Biochemist: The target is an ABM domain-containing protein from Rhodobacterales: MFVVTVTFTLKPGKRSAFLPLMVENASTSLRGEPGCQQFDVCLGDDPETVFLYEVYDDSMAFSAHLESAHFQSFDTAVADMIATKVVHQYSEVIR

The starting binder is a nanobody, numbered sequentially along its chain: DVQLVESGGGLVQPGGSLRLSCAASESIDSYYGMAWYRQGPGEQRELVAVITSDGTTKYADSVKGRFTISRDNAKNMVYLLMSNLRPEDTAVYYCNRGYRGPWGQGTQVTVSS

Predicted complex (target, then binder):
């Protein structure tokens, strides 16, 4: 089990353009990547912050996600909307 | 609702080849990704190969260069071509469309001299 968390801070006013693209990327990953177990798009009170909670079978499954056409298309489409992006990866999950 | 049935396993010598097949009860068009998993004796089930809905393929490091995943949507089939097999490839092999099961019975591959 391999967990990835992403915190985006968006440029001002970009959430309305970013969110549909992010939701489509999440939906396509769950449907099209057998190794993608969970992909949550989390919103809080801050309109410029978007948090992702992603669960993969292992790091190879995450690598398949990063190399997929839908991720690369998403990544290109949103690149100018993002102020910062922080990624953390966890290879051990205690439940 | 899709039923997946694995076949093509068997006993093979080291260095040999096998082609595993996964038959689907319904269409497995390019809307979905497909994967092969394996579970060796006393081991947890591990992802071996994946083909995403957009055709991206990835392999576990232990099989990279030796295994090839492919699909034939017209026949509702997914394949795993295994070459240069090693004793550590001995496992029950499962195909699946997603992590959450249910899992079929799989097909046994045994690599032994």
């Amino acid at each position: 089990m391999f967990v990835v968390t992403v915190t985006f801070t968006l440029k001002p006013g970009k959430r309305s353009a970013f969110l549909p693209l992010m939701v489509e990327n999440a939906s396509t990953s769950l449907r099209g990547e057998p190794g993608c177990q969970q992909f949550d798009v989390c919103l809080g009170d801050d309109p410029e912050t978007v948090f992702l909670y992603e669960v993969y079978d292992d790091s190879m499954a995450f690598s398949a996600h990063l190399e997929s056409a839908h991720f690369q298309s998403f990544d290109t489409a949103v690149a100018d909307m993002i102020a910062t992006k922080v990624v953390h990866q966890y290879s051990e999950v205690i439940r | 609702d899709v039923q997946l049935v694995e076949s093509g396993g068997g006993l093979v010598q080291p260095g040999g080849s096998l082609r595993l097949s996964c038959a689907a009860s319904e269409s497995i068009d390019s809307y979905y990704g497909m994967a092969w998993y394996r579970q060796g004796p006393g081991e947890q089930r591990e992802l071996v190969a994946v083909i995403t809905s957009d055709g991206t393929t990835k392999y576990a490091d232990s099989v990279k260069g030796r295994f090839t995943i492919s699909r034939d949507n017209a026949k509702n089939m997914v394949y795993l071509l295994m070459s240069n097999l090693r004793p550590e490839d001995t496992a029950v092999y499962y195909c699946n469309r997603g992590y959450r099961g249910p899992w079929g019975q799989g097909t046994q591959v045994t690599v032994s001299s």

Where is the site?

Structural biologist: It spans the target's helix-and-loop stretch from Leu30 to Cys36, strand residue Gln37, a loop at Asp57 and Asp58, and a mostly helical patch from Met60 to Ala69. All structures and binding changes here are computed, not measured. Each variant is compared with the best design so far, the template.

Biochemist: The starting nanobody has no reliable pose, so its contacts are unknown. Does Tyr31→Lys + Tyr59→Gln, in CDR1 and CDR2, leave binding better or worse?

Structural biologist: Better, by prediction, and this becomes the template. Lys31 rests against the target's Arg31, and Gln59 grazes its Met60. These contacts hardly explain the gain, and neither swap can be credited alone.

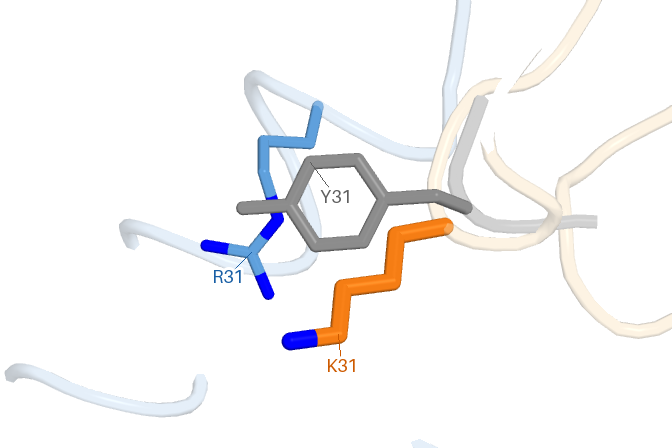
Tyr31→Lys by target Arg31, with the old side chain gray, the new one orange and the target blue. Here and below, any dashes link polar atoms that lie close in one sampled model; only those that persist from model to model count as bonds in the text.

Biochemist: Tyr99 in CDR3 makes a backbone hydrogen bond with target Pro34 and packs against Gln37. Would Tyr99→Arg disrupt binding?

Structural biologist: No, predicted binding improves, and we keep it. Arg99 forms a salt bridge with target Asp57. That charge pairing probably outweighs losing the old contacts and a hydrogen bond from the binder's Tyr37 to Asp57.

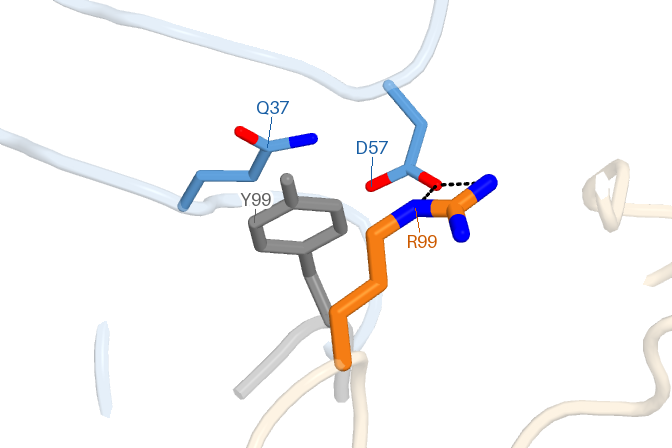
Tyr99→Arg with target Gln37 and Asp57.

Biochemist: Thr52 in CDR2 lies against target Glu33, while Arg100 in CDR3 hydrogen-bonds to the backbone of Leu30 and Cys36. Would Thr52→Asn + Arg100→Met be an upgrade?

Structural biologist: No, a predicted downgrade. Asn52 adds a hydrogen bond to target Ala64's backbone, but Met100 finds no stable contact, and the binder's Asp54 leaves Ser68. Methionine cannot donate arginine's hydrogen bonds, though either swap could be responsible.

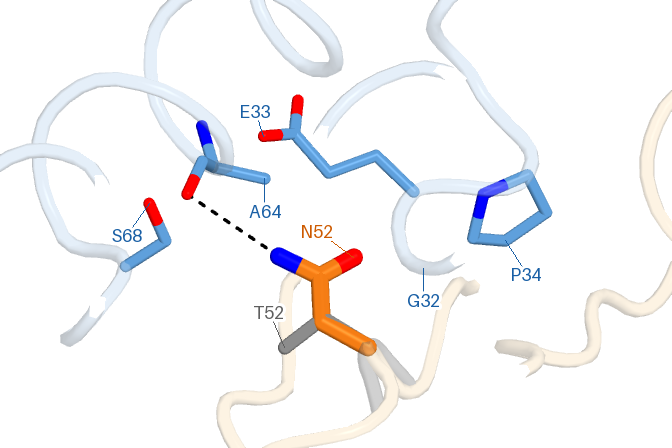
Thr52→Asn among target Gly32, Glu33, Pro34, Ala64 and Ser68.

Biochemist: Gly33 in CDR1 shares a backbone hydrogen bond with target Gly32, and Gly98 in CDR3 brushes Pro34. True or false: Gly33→Leu + Gly98→Met would outperform the template.

Structural biologist: False, it is predicted to underperform badly, with no reliable pose. Either glycine may sit where a side chain cannot fit.

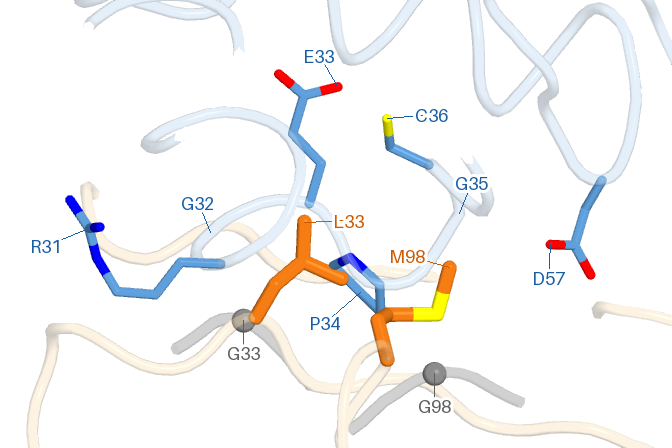
Gly33→Leu + Gly98→Met laid onto the template's pose, by target residues 31–36 and Asp57.

Biochemist: What does Gly98→Ile alone do to affinity, at that light contact with Pro34?

Structural biologist: It sharply lowers predicted affinity, and no dependable pose emerges. Glycine probably allows a close approach, or a backbone shape that isoleucine cannot adopt.

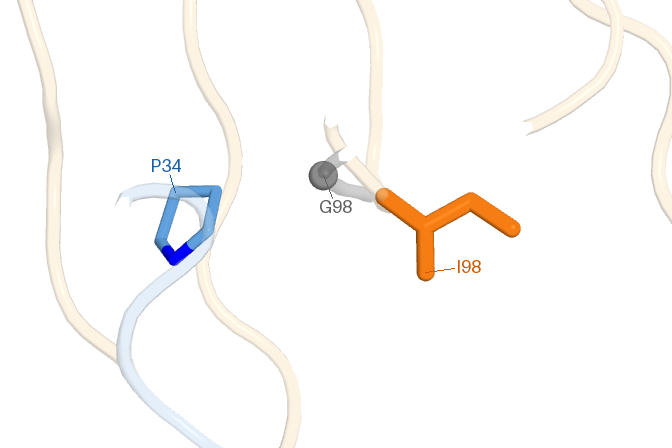
Gly98→Ile beside target Pro34.

Biochemist: Asp54 in CDR2 sits against target Ser68 and Ala69, hydrogen-bonding to the latter's backbone. Is Asp54→Trp an improvement?

Structural biologist: No, a large step backward in the model, with no settled pose. A bulky indole is likely a poor substitute for a small hydrogen-bond acceptor.

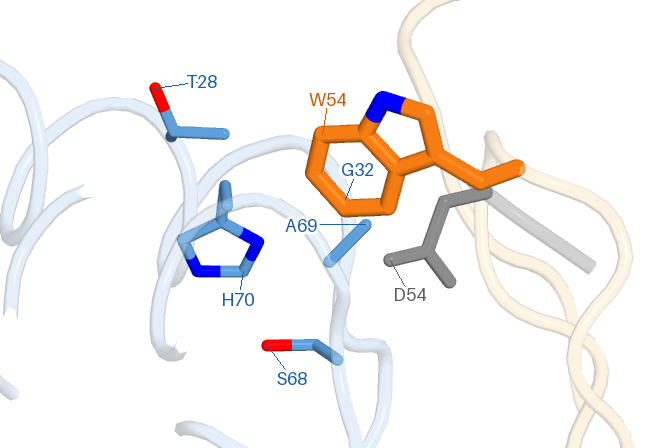
Asp54→Trp near target Thr28, Gly32, Ser68, Ala69 and His70.

Biochemist: Met34 in CDR1 only skims target Pro34. Is binding better or worse with Met34→Phe?

Structural biologist: Neither; predicted binding looks about equal, so the template stands. Phe34 skims the proline too, while the binder's Thr52 loses its packing on Glu33. This side chain seems to contribute little directly.

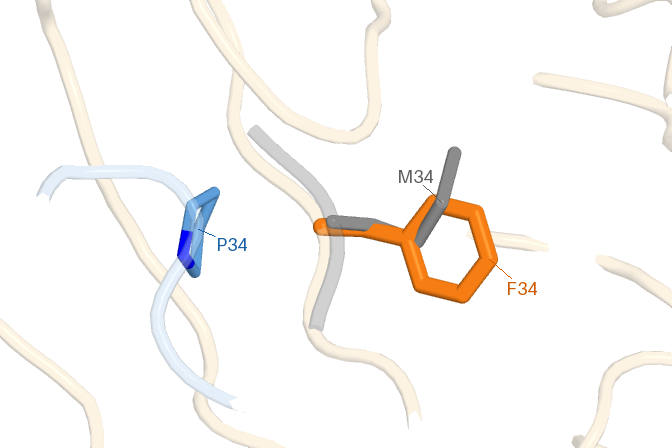
Met34→Phe beside target Pro34.

Biochemist: In CDR2, Ser53 nestles against target Gly32 with a backbone hydrogen bond, and Gln59 grazes Met60. Would Ser53→His + Gln59→Leu disrupt binding?

Structural biologist: Yes, predicted binding weakens. Yet His53 keeps the Gly32 contacts, reaches Thr28 and hydrogen-bonds to His70. Leu59 still grazes Met60, and the binder's Tyr37 regains its bond to Asp57. The contacts don't account for the loss.

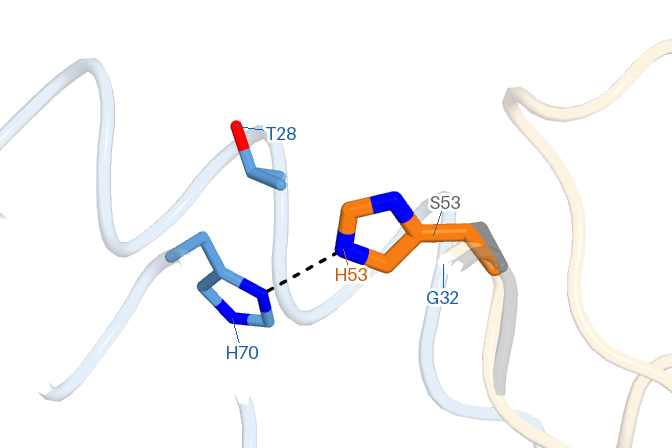
Ser53→His with target Thr28, Gly32 and His70.

Biochemist: Suppose Thr52→Ser goes in, where threonine leans on target Glu33. An upgrade?

Structural biologist: No, the model calls it a downgrade. Ser52 makes only glancing contact with Gly32, Glu33 and Pro34. Both residues have a hydroxyl, so the missing methyl group probably supplies useful packing.

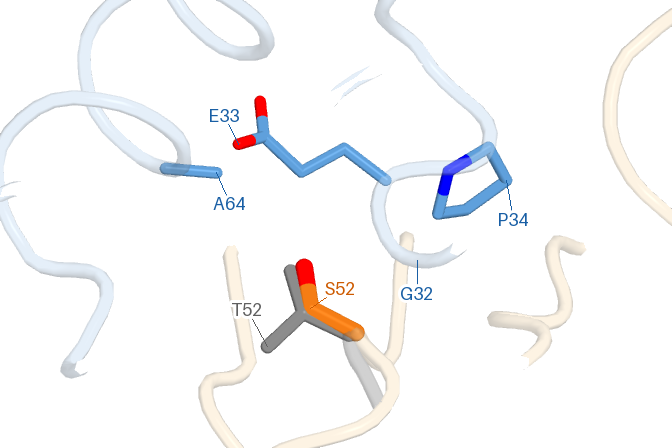
Thr52→Ser among target Gly32, Glu33, Pro34 and Ala64.

Biochemist: Take Gly33, bonded to target Gly32, and Thr52, against Glu33. True or false: Gly33→Arg + Thr52→Pro would beat the template.

Structural biologist: False, it is expected to fall far behind, and its pose is uncertain. Arginine may crowd the target's loop, or proline may distort CDR2.

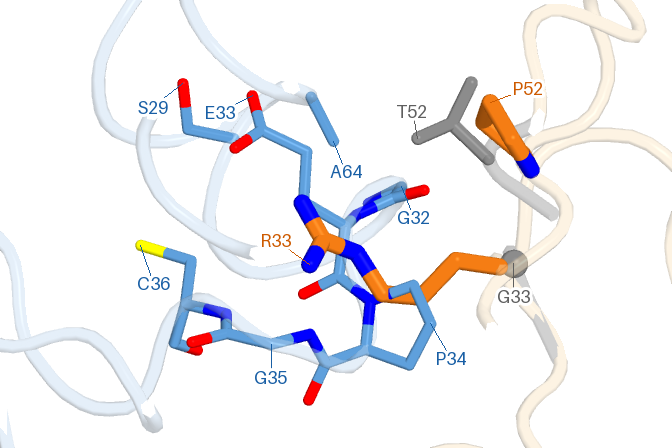
Gly33→Arg + Thr52→Pro laid onto the template's pose, by target Ser29, residues 32–36 and Ala64.

Biochemist: Arg99 holds the salt bridge to target Asp57. What does Arg99→Asn do to affinity?

Structural biologist: The computed affinity drops. Asn99 still packs against Asp57 but is neutral, which suggests that the charge matters beyond simple contact.

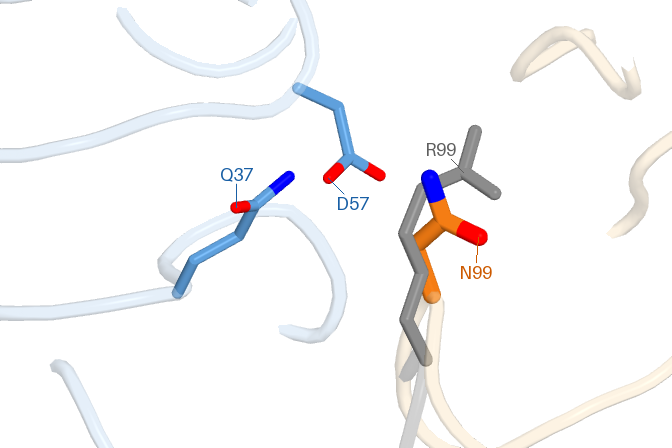
Arg99→Asn with target Gln37 and Asp57.

Biochemist: Ala35 in CDR1 packs against target Pro34, and Asp54 contacts Ser68 and bonds to Ala69. Is Ala35→Val + Asp54→Val an improvement?

Structural biologist: No, it is a major predicted setback, leaving no trustworthy pose. Val35 may crowd the proline, and Val54 lacks a hydrogen-bonding side chain; their effects can't be separated.

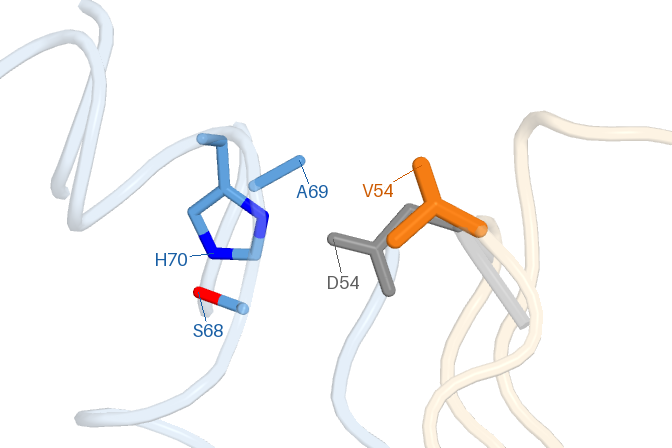
Asp54→Val by target Ser68, Ala69 and His70.

Biochemist: With Ala35 against target Pro34 and CDR2's Thr56 against Glu67, is Ala35→Trp + Thr56→Tyr better or worse?

Structural biologist: Far worse in the prediction, with no clear placement. I suspect tryptophan overfills alanine's space, though tyrosine may contribute.

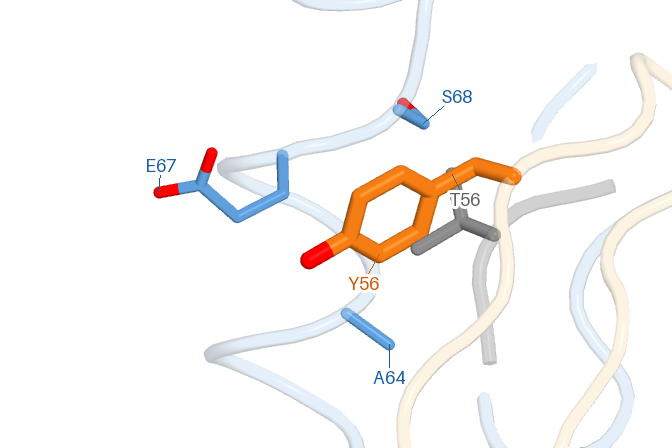
Thr56→Tyr near target Ala64, Glu67 and Ser68.

Biochemist: Arg97 in CDR3 lightly touches target Pro34, and Arg99 pairs with Asp57. Would Arg97→Tyr + Arg99→Gly disrupt binding?

Structural biologist: Yes, severely, according to the model. Neither new residue keeps a lasting contact. Losing the salt bridge likely contributes, but the drop exceeds that with Asn99, so lost packing, added flexibility or Tyr97 may also matter.

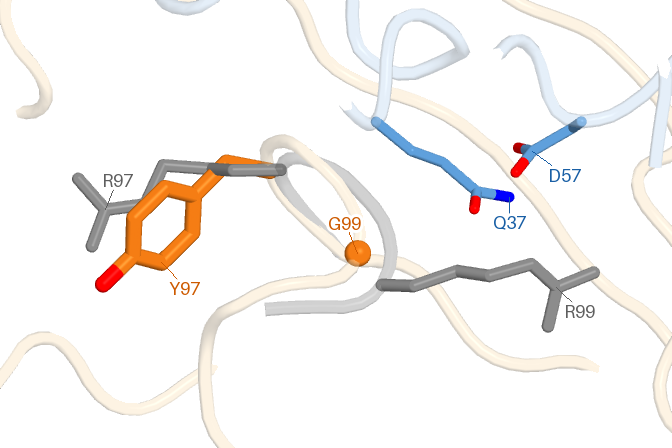
Arg97→Tyr + Arg99→Gly with target Gln37 and Asp57.

Biochemist: Would Thr52→Ile be an upgrade, at that contact with target Glu33?

Structural biologist: Yes, a predicted upgrade, and the new template. Ile52 packs against both Glu33 and Ser68, while the binder's Asp54 gives up Ser68. A larger nonpolar side chain apparently fills this gap better, consistent with serine's poorer showing.

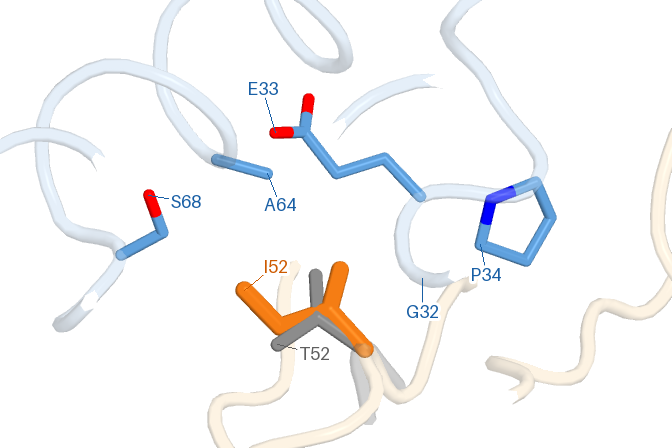
Thr52→Ile among target Gly32, Glu33, Pro34, Ala64 and Ser68.

Biochemist: Gly98 still brushes target Pro34. True or false: Gly98→Leu would outperform this template.

Structural biologist: False, it is predicted to do much worse, without a reliable pose. Leucine fares like isoleucine, so the trouble probably lies in bulk or losing glycine's flexibility, rather than where the side chain branches.

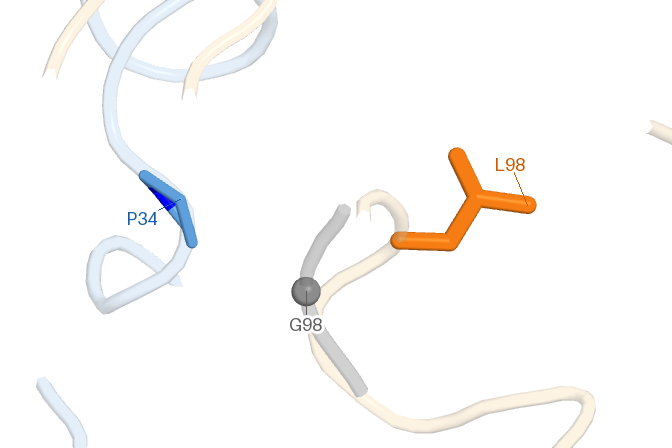
Gly98→Leu beside target Pro34.

Biochemist: Ile52 contacts target Glu33 and Ser68, and Thr56 now only grazes Glu67. What does Ile52→Leu + Thr56→Lys do to affinity?

Structural biologist: It raises predicted affinity, and both swaps enter the template. Leu52 adds contact with Ala64, and Lys56 packs against Glu67, although the binder's Gly33 loses its hydrogen bond to Gly32. Fuller packing or positive charge near the glutamate could each explain the gain.

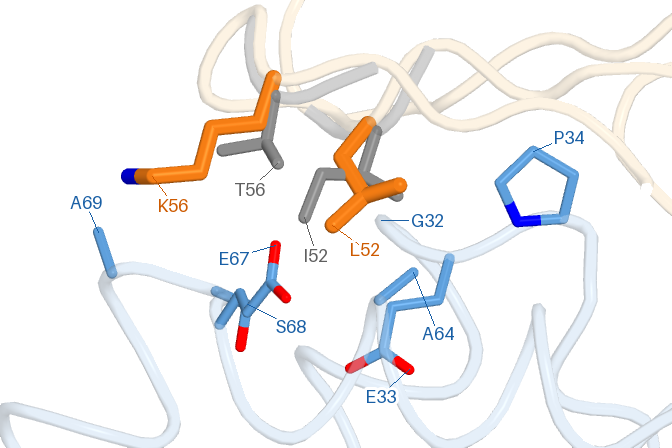
Ile52→Leu + Thr56→Lys among target residues 32–34, Ala64 and residues 67–69.

Biochemist: The binder's Lys31 rests on target Arg31, and Ala35 on Pro34. Is Lys31→Trp + Ala35→Phe an improvement?

Structural biologist: No, a big predicted step backward, with no convincing pose. Every variant enlarging Ala35 fares this way, which suggests crowding, but each carries a second swap.

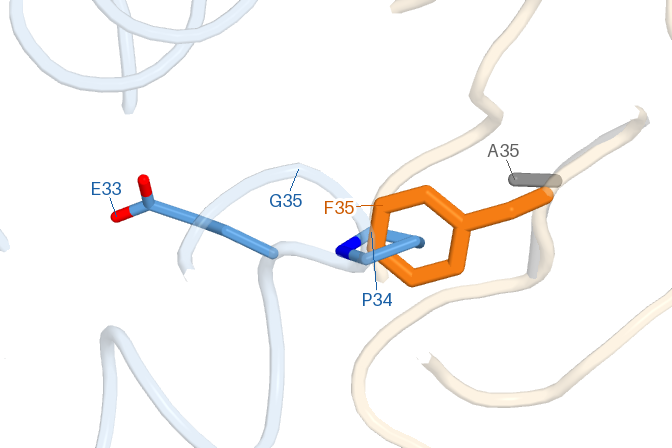
Ala35→Phe laid onto the template's pose, by target Glu33, Pro34 and Gly35.

Biochemist: Which design comes out best overall?

Structural biologist: The one carrying Tyr31→Lys + Thr52→Leu + Thr56→Lys + Tyr59→Gln + Tyr99→Arg. Its interface is confidently modelled, and its predicted binding is far better than the start's.

Its sequence is: DVQLVESGGGLVQPGGSLRLSCAASESIDSKYGMAWYRQGPGEQRELVAVILSDGKTKQADSVKGRFTISRDNAKNMVYLLMSNLRPEDTAVYYCNRGRRGPWGQGTQVTVSS

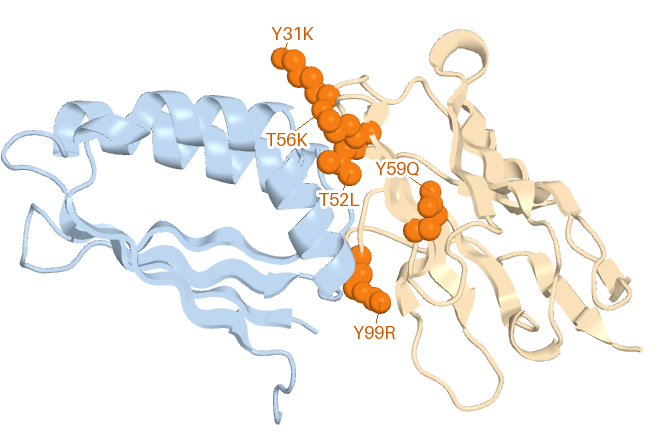
The final complex, target pale blue and binder pale orange, with side chains that differ from the start as orange spheres.

Biochemist: So what does this target want from a binder?

Structural biologist: The predictions favor positive charge facing its acidic residues: Arg99 pairs with target Asp57, while Lys58 pairs with Glu67 and Lys56 packs against it. They favor a sizeable aliphatic residue at binder position 52, against target Glu33, Ala64 and Ser68.

Hydrogen bonds to the target's backbone also carry the modelled interface: Arg100 to Leu30 and Cys36, Asp54 to Ala69, Ser53 to Gly32, and Gly33 now to Arg31. The binder's Lys31 and Tyr32 pack against target Arg31, Leu47 against Asp57 and Met60, and Ala35 and Val50 against Pro34.

Around that target loop, the predictions favor staying small: glycine at binder position 98, and probably Gly33 and Ala35, though those two change only in pairs with other swaps. They argue against bulk at these positions, a large hydrophobe at 54, shrinking 52 and removing the charge at 99.